# Editing a nanobody against phospholipase D

Target, phospholipase D from Chloroflexia: MTVGVLTLLIAQAQREIVIAAPFLQADQGLSRPPLSDALEAALVRGVHIYIASTGAALQTIKISSKSEHYRAQIHLYQPQTNIDDAHRLGSHAKFCIADGEQAYIGSANLTRPGLGEHLELGVLVEGALAQQVQSFWKHLLDIGFFVPVN

Starting nanobody, numbered sequentially along the chain: QVQLVESGGGPVEAGGSLRLSCAASGRTSIILLMAWFRQAPGKEREFLSVLLRNSEEASIADSVKGRFTMSRDPAKITVYLQMNGLKPEDTAVYYCAAARWVRSPDFSDEDDYKDWGQGTQVTVSS

A model of the two together, with the target as the first chain:
Amino acid sequence: MTVGVLTLLIAQAQREIVIAAPFLQADQGLSRPPLSDALEAALVRGVHIYIASTGAALQTIKISSKSEHYRAQIHLYQPQTNIDDAHRLGSHAKFCIADGEQAYIGSANLTRPGLGEHLELGVLVEGALAQQVQSFWKHLLDIGFFVPVN
Amino acid sequence: QVQLVESGGGPVEAGGSLRLSCAASGRTSIILLMAWFRQAPGKEREFLSVLLRNSEEASIADSVKGRFTMSRDPAKITVYLQMNGLKPEDTAVYYCAAARWVRSPDFSDEDDYKDWGQGTQVTVSS
Repeated sequence: MTVGVLTLLIAQAQREIVIAAPFLQADQGLSRPPLSDALEAALVRGVHIYIASTGAALQTIKISSKSEHYRAQIHLYQPQTNIDDAHRLGSHAKFCIADGEQAYIGSANLTRPGLGEHLELGVLVEGALAQQVQSFWKHLLDIGFFVPVN
Repeated sequence: QVQLVESGGGPVEAGGSLRLSCAASGRTSIILLMAWFRQAPGKEREFLSVLLRNSEEASIADSVKGRFTMSRDPAKITVYLQMNGLKPEDTAVYYCAAARWVRSPDFSDEDDYKDWGQGTQVTVSS
């Protein structure tokens, strides 16, 4: 279950969580329990939360009712607007990284749409493999594939 | 690539003021935050202040709080460090830095900053 794995990664994170998720839609994703509760607990712990998704999906996200209080810990990223082909590729990629030490990598195009209603295949990796996913994420930021939003 | 250029340094009398500027150019869309550091002769680099892309308020290190302030222009590609009540111990090279990603909760870890200016010398005479 993808929700269970994501909730576990968020609950275990002590420094940072990265969520690249093209399917952040409506109240069925990060804005609903159990994910929203785990994210709020992470904010209370001082964890930095990085979310990369489409601009439209980012506008619907409510991680916490107190998001203004945690604004310095919440970092939203979208594909650079003048890169349409990269947007298409990036919007189907999904991964979650906790502390650069654990990462979940989900399959593209195996399930549509939301969490829990369709078959989904993914892998949970640790150690050197998780660090490679972290390096990939940082590379995407370095080349401007994802850029911060205001 | 991001380029940072500091200006505004120079000699100043104790008690005086200086305003440093840092202009960012290149791929500035990838910048998450910008910060000021300084390094006095024989000392380690010291964090002074930071301004996040999504914040109007800068965070200032306790060592200079009340004397230094940080701001940016409306285009958000130039940041300033206003330094008042300067003392001889403020003599240092002042650096502008930018980060695309951070780990430290207070943003003070210089290793988080990938882009650095060349520095501008501030010399405060007694």

All structures and binding changes below were predicted computationally, not measured.

## The CDR2 and CDR1 side

R53E in CDR2 and S104G in CDR3 together gave a predicted loss, so the starting nanobody remained the working design. Binder Arg53 had rested on target Pro148 and hydrogen-bonded to target Asn150, while binder Ser104 only grazed the surface. Reversing the charge may have upset those contacts, but the variant could not be placed reliably.

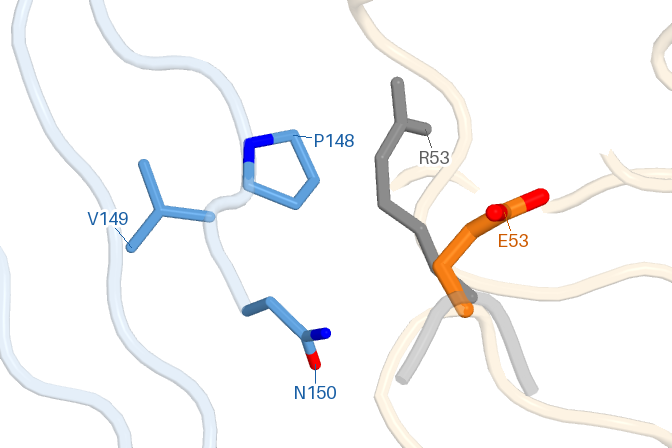
R53E near target Pro148, Val149 and Asn150, with the old side chain gray, the new one orange and target residues blue. Only one of the repeated predictions is pictured each time, with dashes for its possible hydrogen bonds; only those that persist from model to model count as bonds in the text.

L52V, R53E, N54A and R103A were jointly expected to reduce affinity sharply. Binder Asn54 had hydrogen-bonded to the backbone of target Arg71, which an alanine side chain cannot do. With four edits and no dependable binding geometry, the cause stayed open.

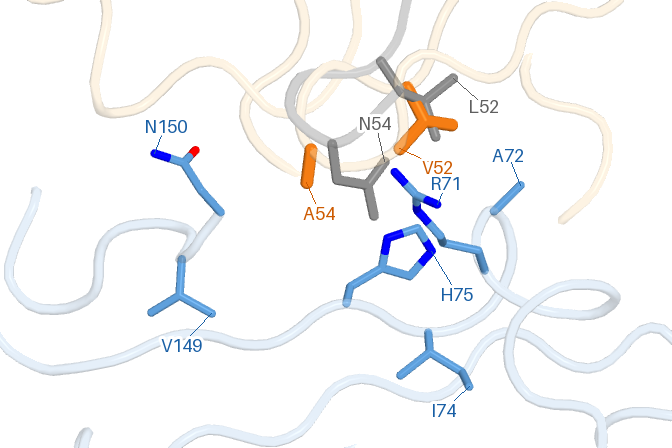
N54A and L52V near target Arg71, Ala72 and His75.

L32I in CDR1 produced a large predicted loss. Binder Leu32 had packed against target His75 and Pro148, and its isomer left the pose uncertain. Isoleucine branches closer to the backbone, suggesting that shape mattered here beyond hydrophobicity.

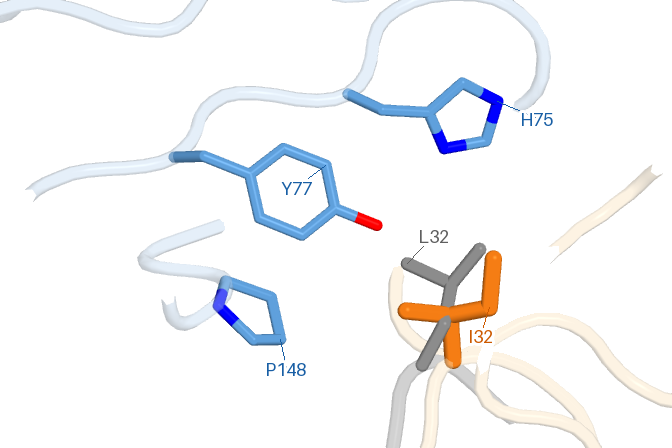
L32I beside target His75, Tyr77 and Pro148.

R27Y with R100Y was expected to hurt badly. Binder Arg27 had hydrogen-bonded to the backbone of target Ile143, and binder Arg100 had formed a salt bridge with target Asp142. Tyrosines offer no positive charge to this acidic helix end, which may explain why no convincing complex emerged.

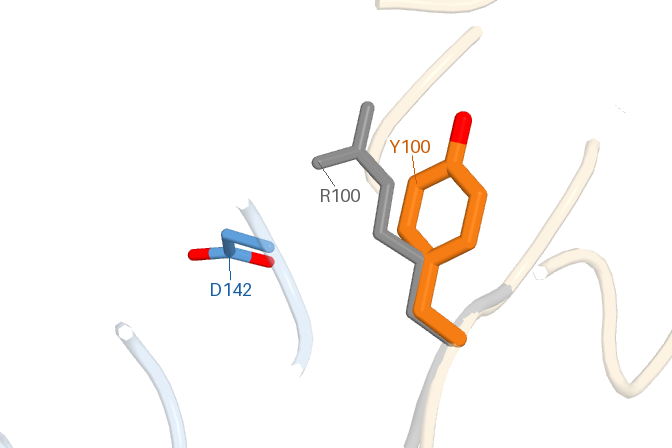
R100Y near target Asp142, overlaid on the earlier pose.

S29R and I30S in CDR1 brought a predicted gain and entered the working design. Both positions touched the target only lightly, around its Pro148, before and after. Elsewhere, binder Asn54, Arg100 and Ser104 gained contacts with target His75, Leu141 and Glu16, respectively, while binder Leu52 eased off target Ala72. The benefit may therefore have come from a small reseating of the loops.

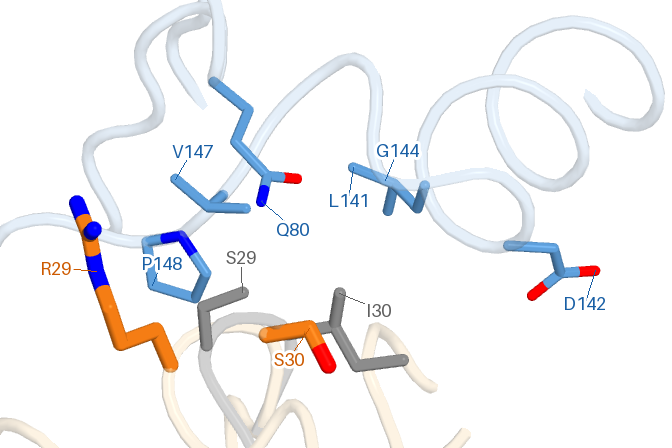
S29R and I30S near target Gln80, Val147 and Pro148.

L32R was expected to reduce affinity greatly. Binder Leu32 had still packed on target His75, whereas the arginine variant found no reliable placement. Together with L32I, this pointed to a site that suited leucine's particular shape.

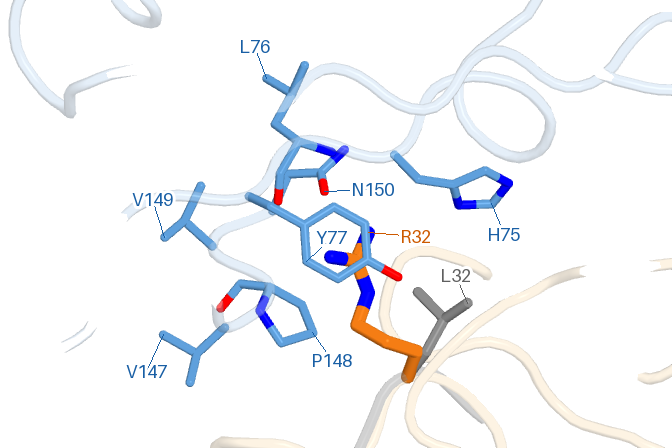
L32R near target His75, Tyr77 and Pro148, overlaid on the earlier pose.

Pairing L32R with V102G led to a large predicted loss and an unresolved pose. Binder Val102 had merely brushed target Glu16 and Tyr50. Because L32R alone sufficed for such a loss, little could be inferred about the glycine.

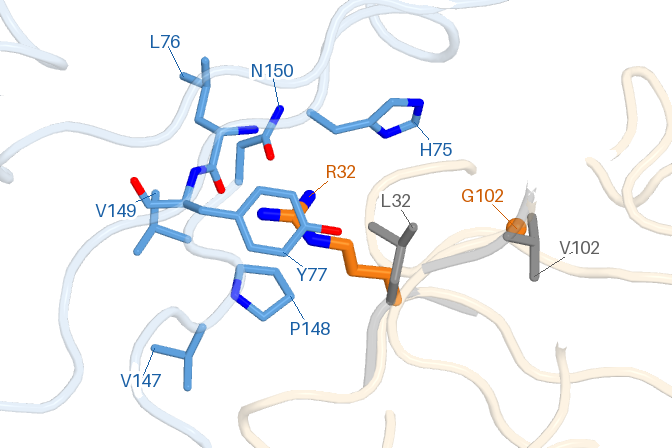
The L32R and V102G variant near target His75 and Pro148, overlaid on the earlier pose.

## CDR3 along the target's helix and loops

For P105R in CDR3, the predicted loss was large. Binder Pro105 had lain against target Arg15, and the variant had no trustworthy pose. Losing proline's rigidity, or adding positive charge near that arginine, may have been unfavorable in this version of the loop.

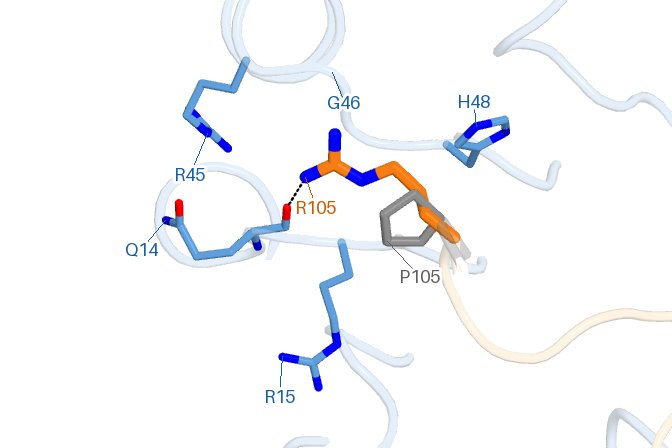
P105R near target Gln14, Arg15, Arg45 and His48.

R29F, R53K, R100Y and F107M were together expected to hurt severely. Binder Arg53, Arg100 and Phe107 had packed on target Pro148, Leu141 and His48, respectively. Three separate patches thus changed at once, and the uncertain structure singled out none of them.

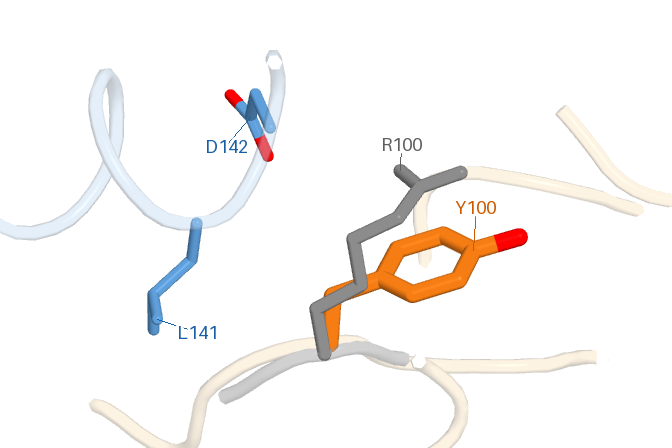
R100Y near target Leu141 and Asp142, overlaid on the earlier pose.

Combining R29Y, R100K, W101T and D112T caused a steep predicted loss, with no clear binding mode. Binder Trp101 had spanned target Tyr50 and the target's helical residues Gln134, Trp137, Lys138 and Leu141. Threonine is far too small to cover that surface, making it a plausible but unisolated cause.

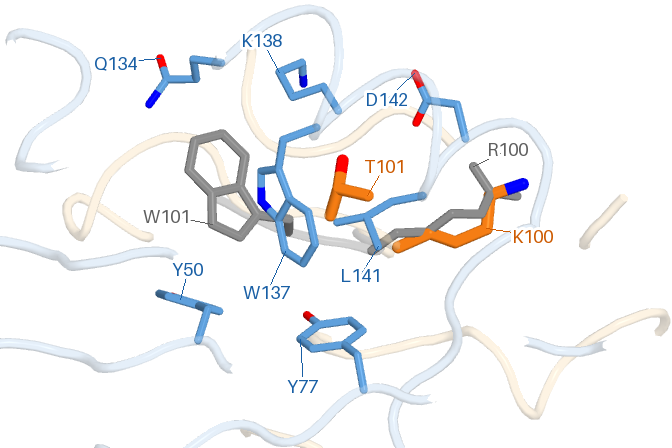
W101T and R100K near target Tyr50, Trp137 and Leu141, overlaid on the earlier pose.

## Lightly contacting positions in CDR2 and CDR3

R27N, L52Q, S55K and R103Q were expected to reduce affinity markedly. All four original residues had made only glancing contacts, binder Leu52 and Ser55 near target Ala72, and the variant's placement was unreliable. The contacts did not explain the result.

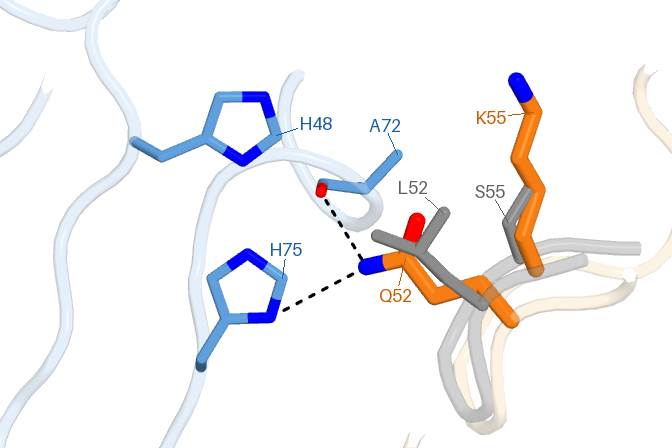
L52Q and S55K near target His48, Ala72 and His75.

L52F alone gave a large predicted loss. Binder Leu52 had skimmed target His48, Ala72 and His75, but the phenylalanine lay on target Thr7 and Pro34 in a different pose. The ring may have been hard to accommodate at the original site.

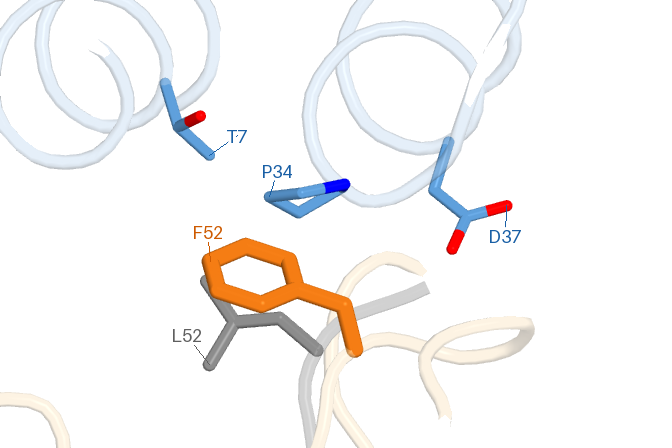
L52F near target Thr7, Pro34 and Asp37, with the old binder overlaid on the new pose.

D112Y in CDR3 was expected to enhance affinity and joined the working design. Binder Asp112 had grazed target Lys138, and the tyrosine made no lasting contact, so the effect was probably indirect. Binder Glu56 gained a salt bridge with target Arg71, and binder Ser104 settled on target Tyr50. Binder Arg100 traded packing on target Leu141 for a hydrogen bond to the backbone of target Asp142.

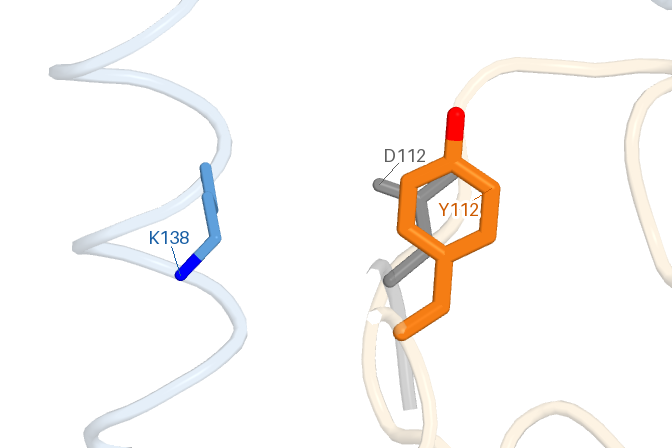
D112Y near target Lys138.

Repeated on this working design, L52F was again expected to hurt greatly. This time the ring packed on target His48 and His75, but binder Arg53 and Asn54 lost their packing on target Asn150 and Ala72, respectively. The added bulk seemed to win its contacts at the expense of the rest of CDR2.

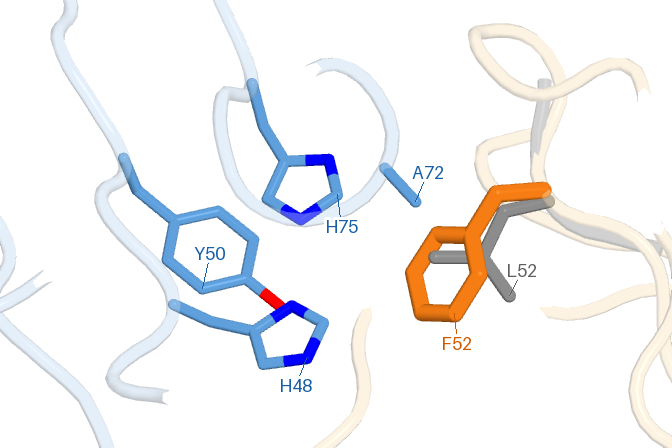
L52F beside target His48, Tyr50, Ala72 and His75.

## The surface around target His48 and Tyr50

L52A, V102G, P105R and Y112D together yielded a predicted gain, and all were kept, returning position 112 to aspartate. Binder Gly102 made a backbone hydrogen bond to target Tyr50, which valine had only brushed. In place of proline's packing on target Arg15, binder Arg105 hydrogen-bonded to the backbones of target Gln14 and Arg45, packed on target Gly46, and bonded through its own backbone to target His48. Binder Ala52 and Asp112 made no steady contact. Since P105R alone had been a predicted loss, a flexible glycine or a smaller residue 52 may have let the arginine settle, though no variant separated these effects.

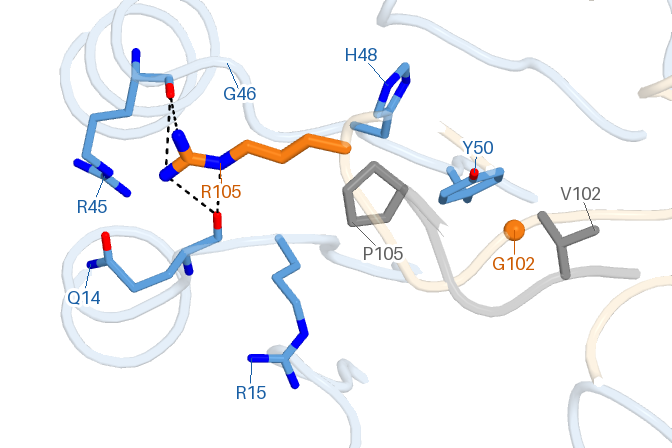
P105R and V102G near target Gln14, Arg45, His48 and Tyr50.

With R29G, S30D, N54Y and G102F, affinity was expected to fall sharply. Binder Asn54 had hydrogen-bonded to target His75 and the backbones of target Arg71 and Ile74. Aromatic rings there and at binder position 102 could have crowded out close polar contacts, but no dependable structure showed this.

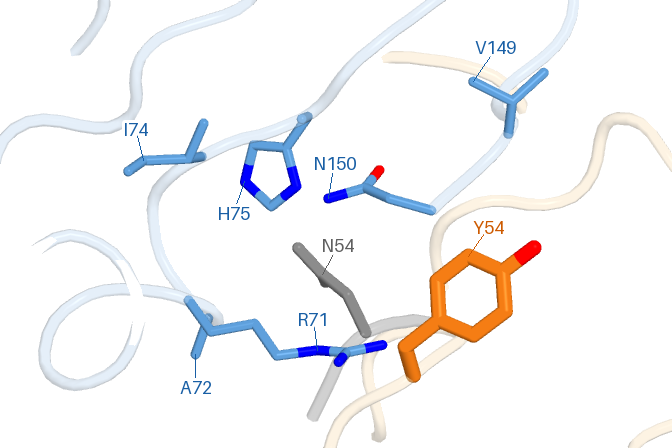
N54Y near target Arg71, Ile74 and His75, overlaid on the earlier pose.

S55D, R100Y, R103L and R105Q resulted in a heavy predicted loss. Binder Gln105 kept none of the arginine's contacts, perhaps for lack of reach or charge. Binder Tyr100 packed on target Leu141 and Asp142 but lacked the backbone hydrogen bond to target Tyr77. Packing on target His48, His75 and Asn150 also disappeared.

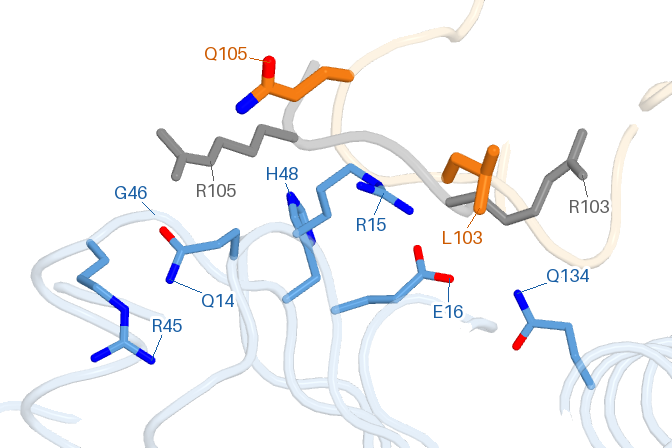
R105Q and R103L near target Gln14, Glu16, Arg45 and His48.

F107N in CDR3 was expected to reduce affinity substantially. Binder Phe107 had packed against target His48, which asparagine scarcely reached, and binder Asn54 lost its packing on target Asn150. The histidine appeared to favor a broad ring over a small polar amide.

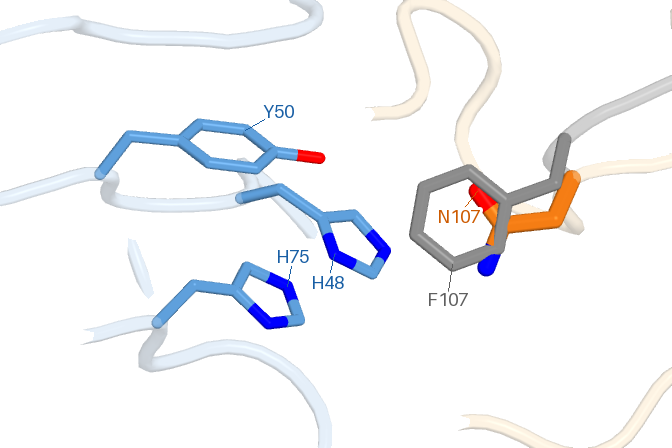
F107N beside target His48, Tyr50 and His75.

## The interface as a whole

The best design carried S29R, I30S, L52A, V102G and P105R. It showed a large predicted gain over the start and a confidently modelled interface.

Final nanobody: QVQLVESGGGPVEAGGSLRLSCAASGRTRSILLMAWFRQAPGKEREFLSVLARNSEEASIADSVKGRFTMSRDPAKITVYLQMNGLKPEDTAVYYCAAARWGRSRDFSDEDDYKDWGQGTQVTVSS

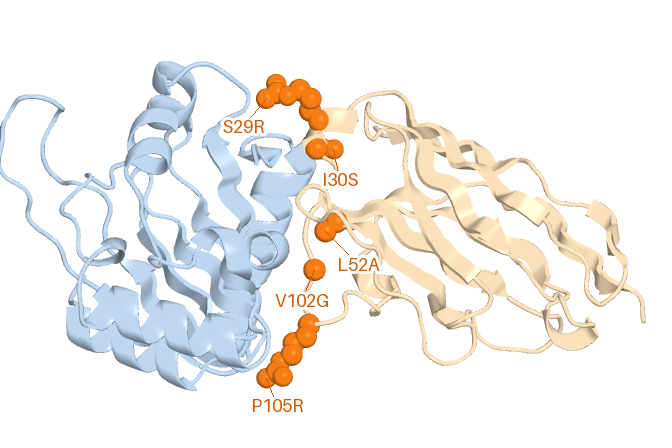
The final complex, with the target pale blue, the binder pale orange and side chains that differ from the start as orange spheres.

The predictions favored a binder with Leu32 against target His75 and aromatic Phe107 against target His48, both supported by single edits. Evidence from combined edits pointed to broad Trp101 across the target's helix and Tyr50, compact polar Asn54 beside its Arg71 and His75, and Arg100 beside its Tyr77 and Leu141. Binder Arg105 suited the target's loop backbones when accompanied by small Gly102 and Ala52. Binder Lys114, never edited, supplied a salt bridge to target Asp142. The predictions disfavored phenylalanine at binder position 52, isoleucine or arginine at 32, asparagine at 107, and Arg105 introduced alone, as well as every combination that replaced Asn54, Arg100 or Trp101.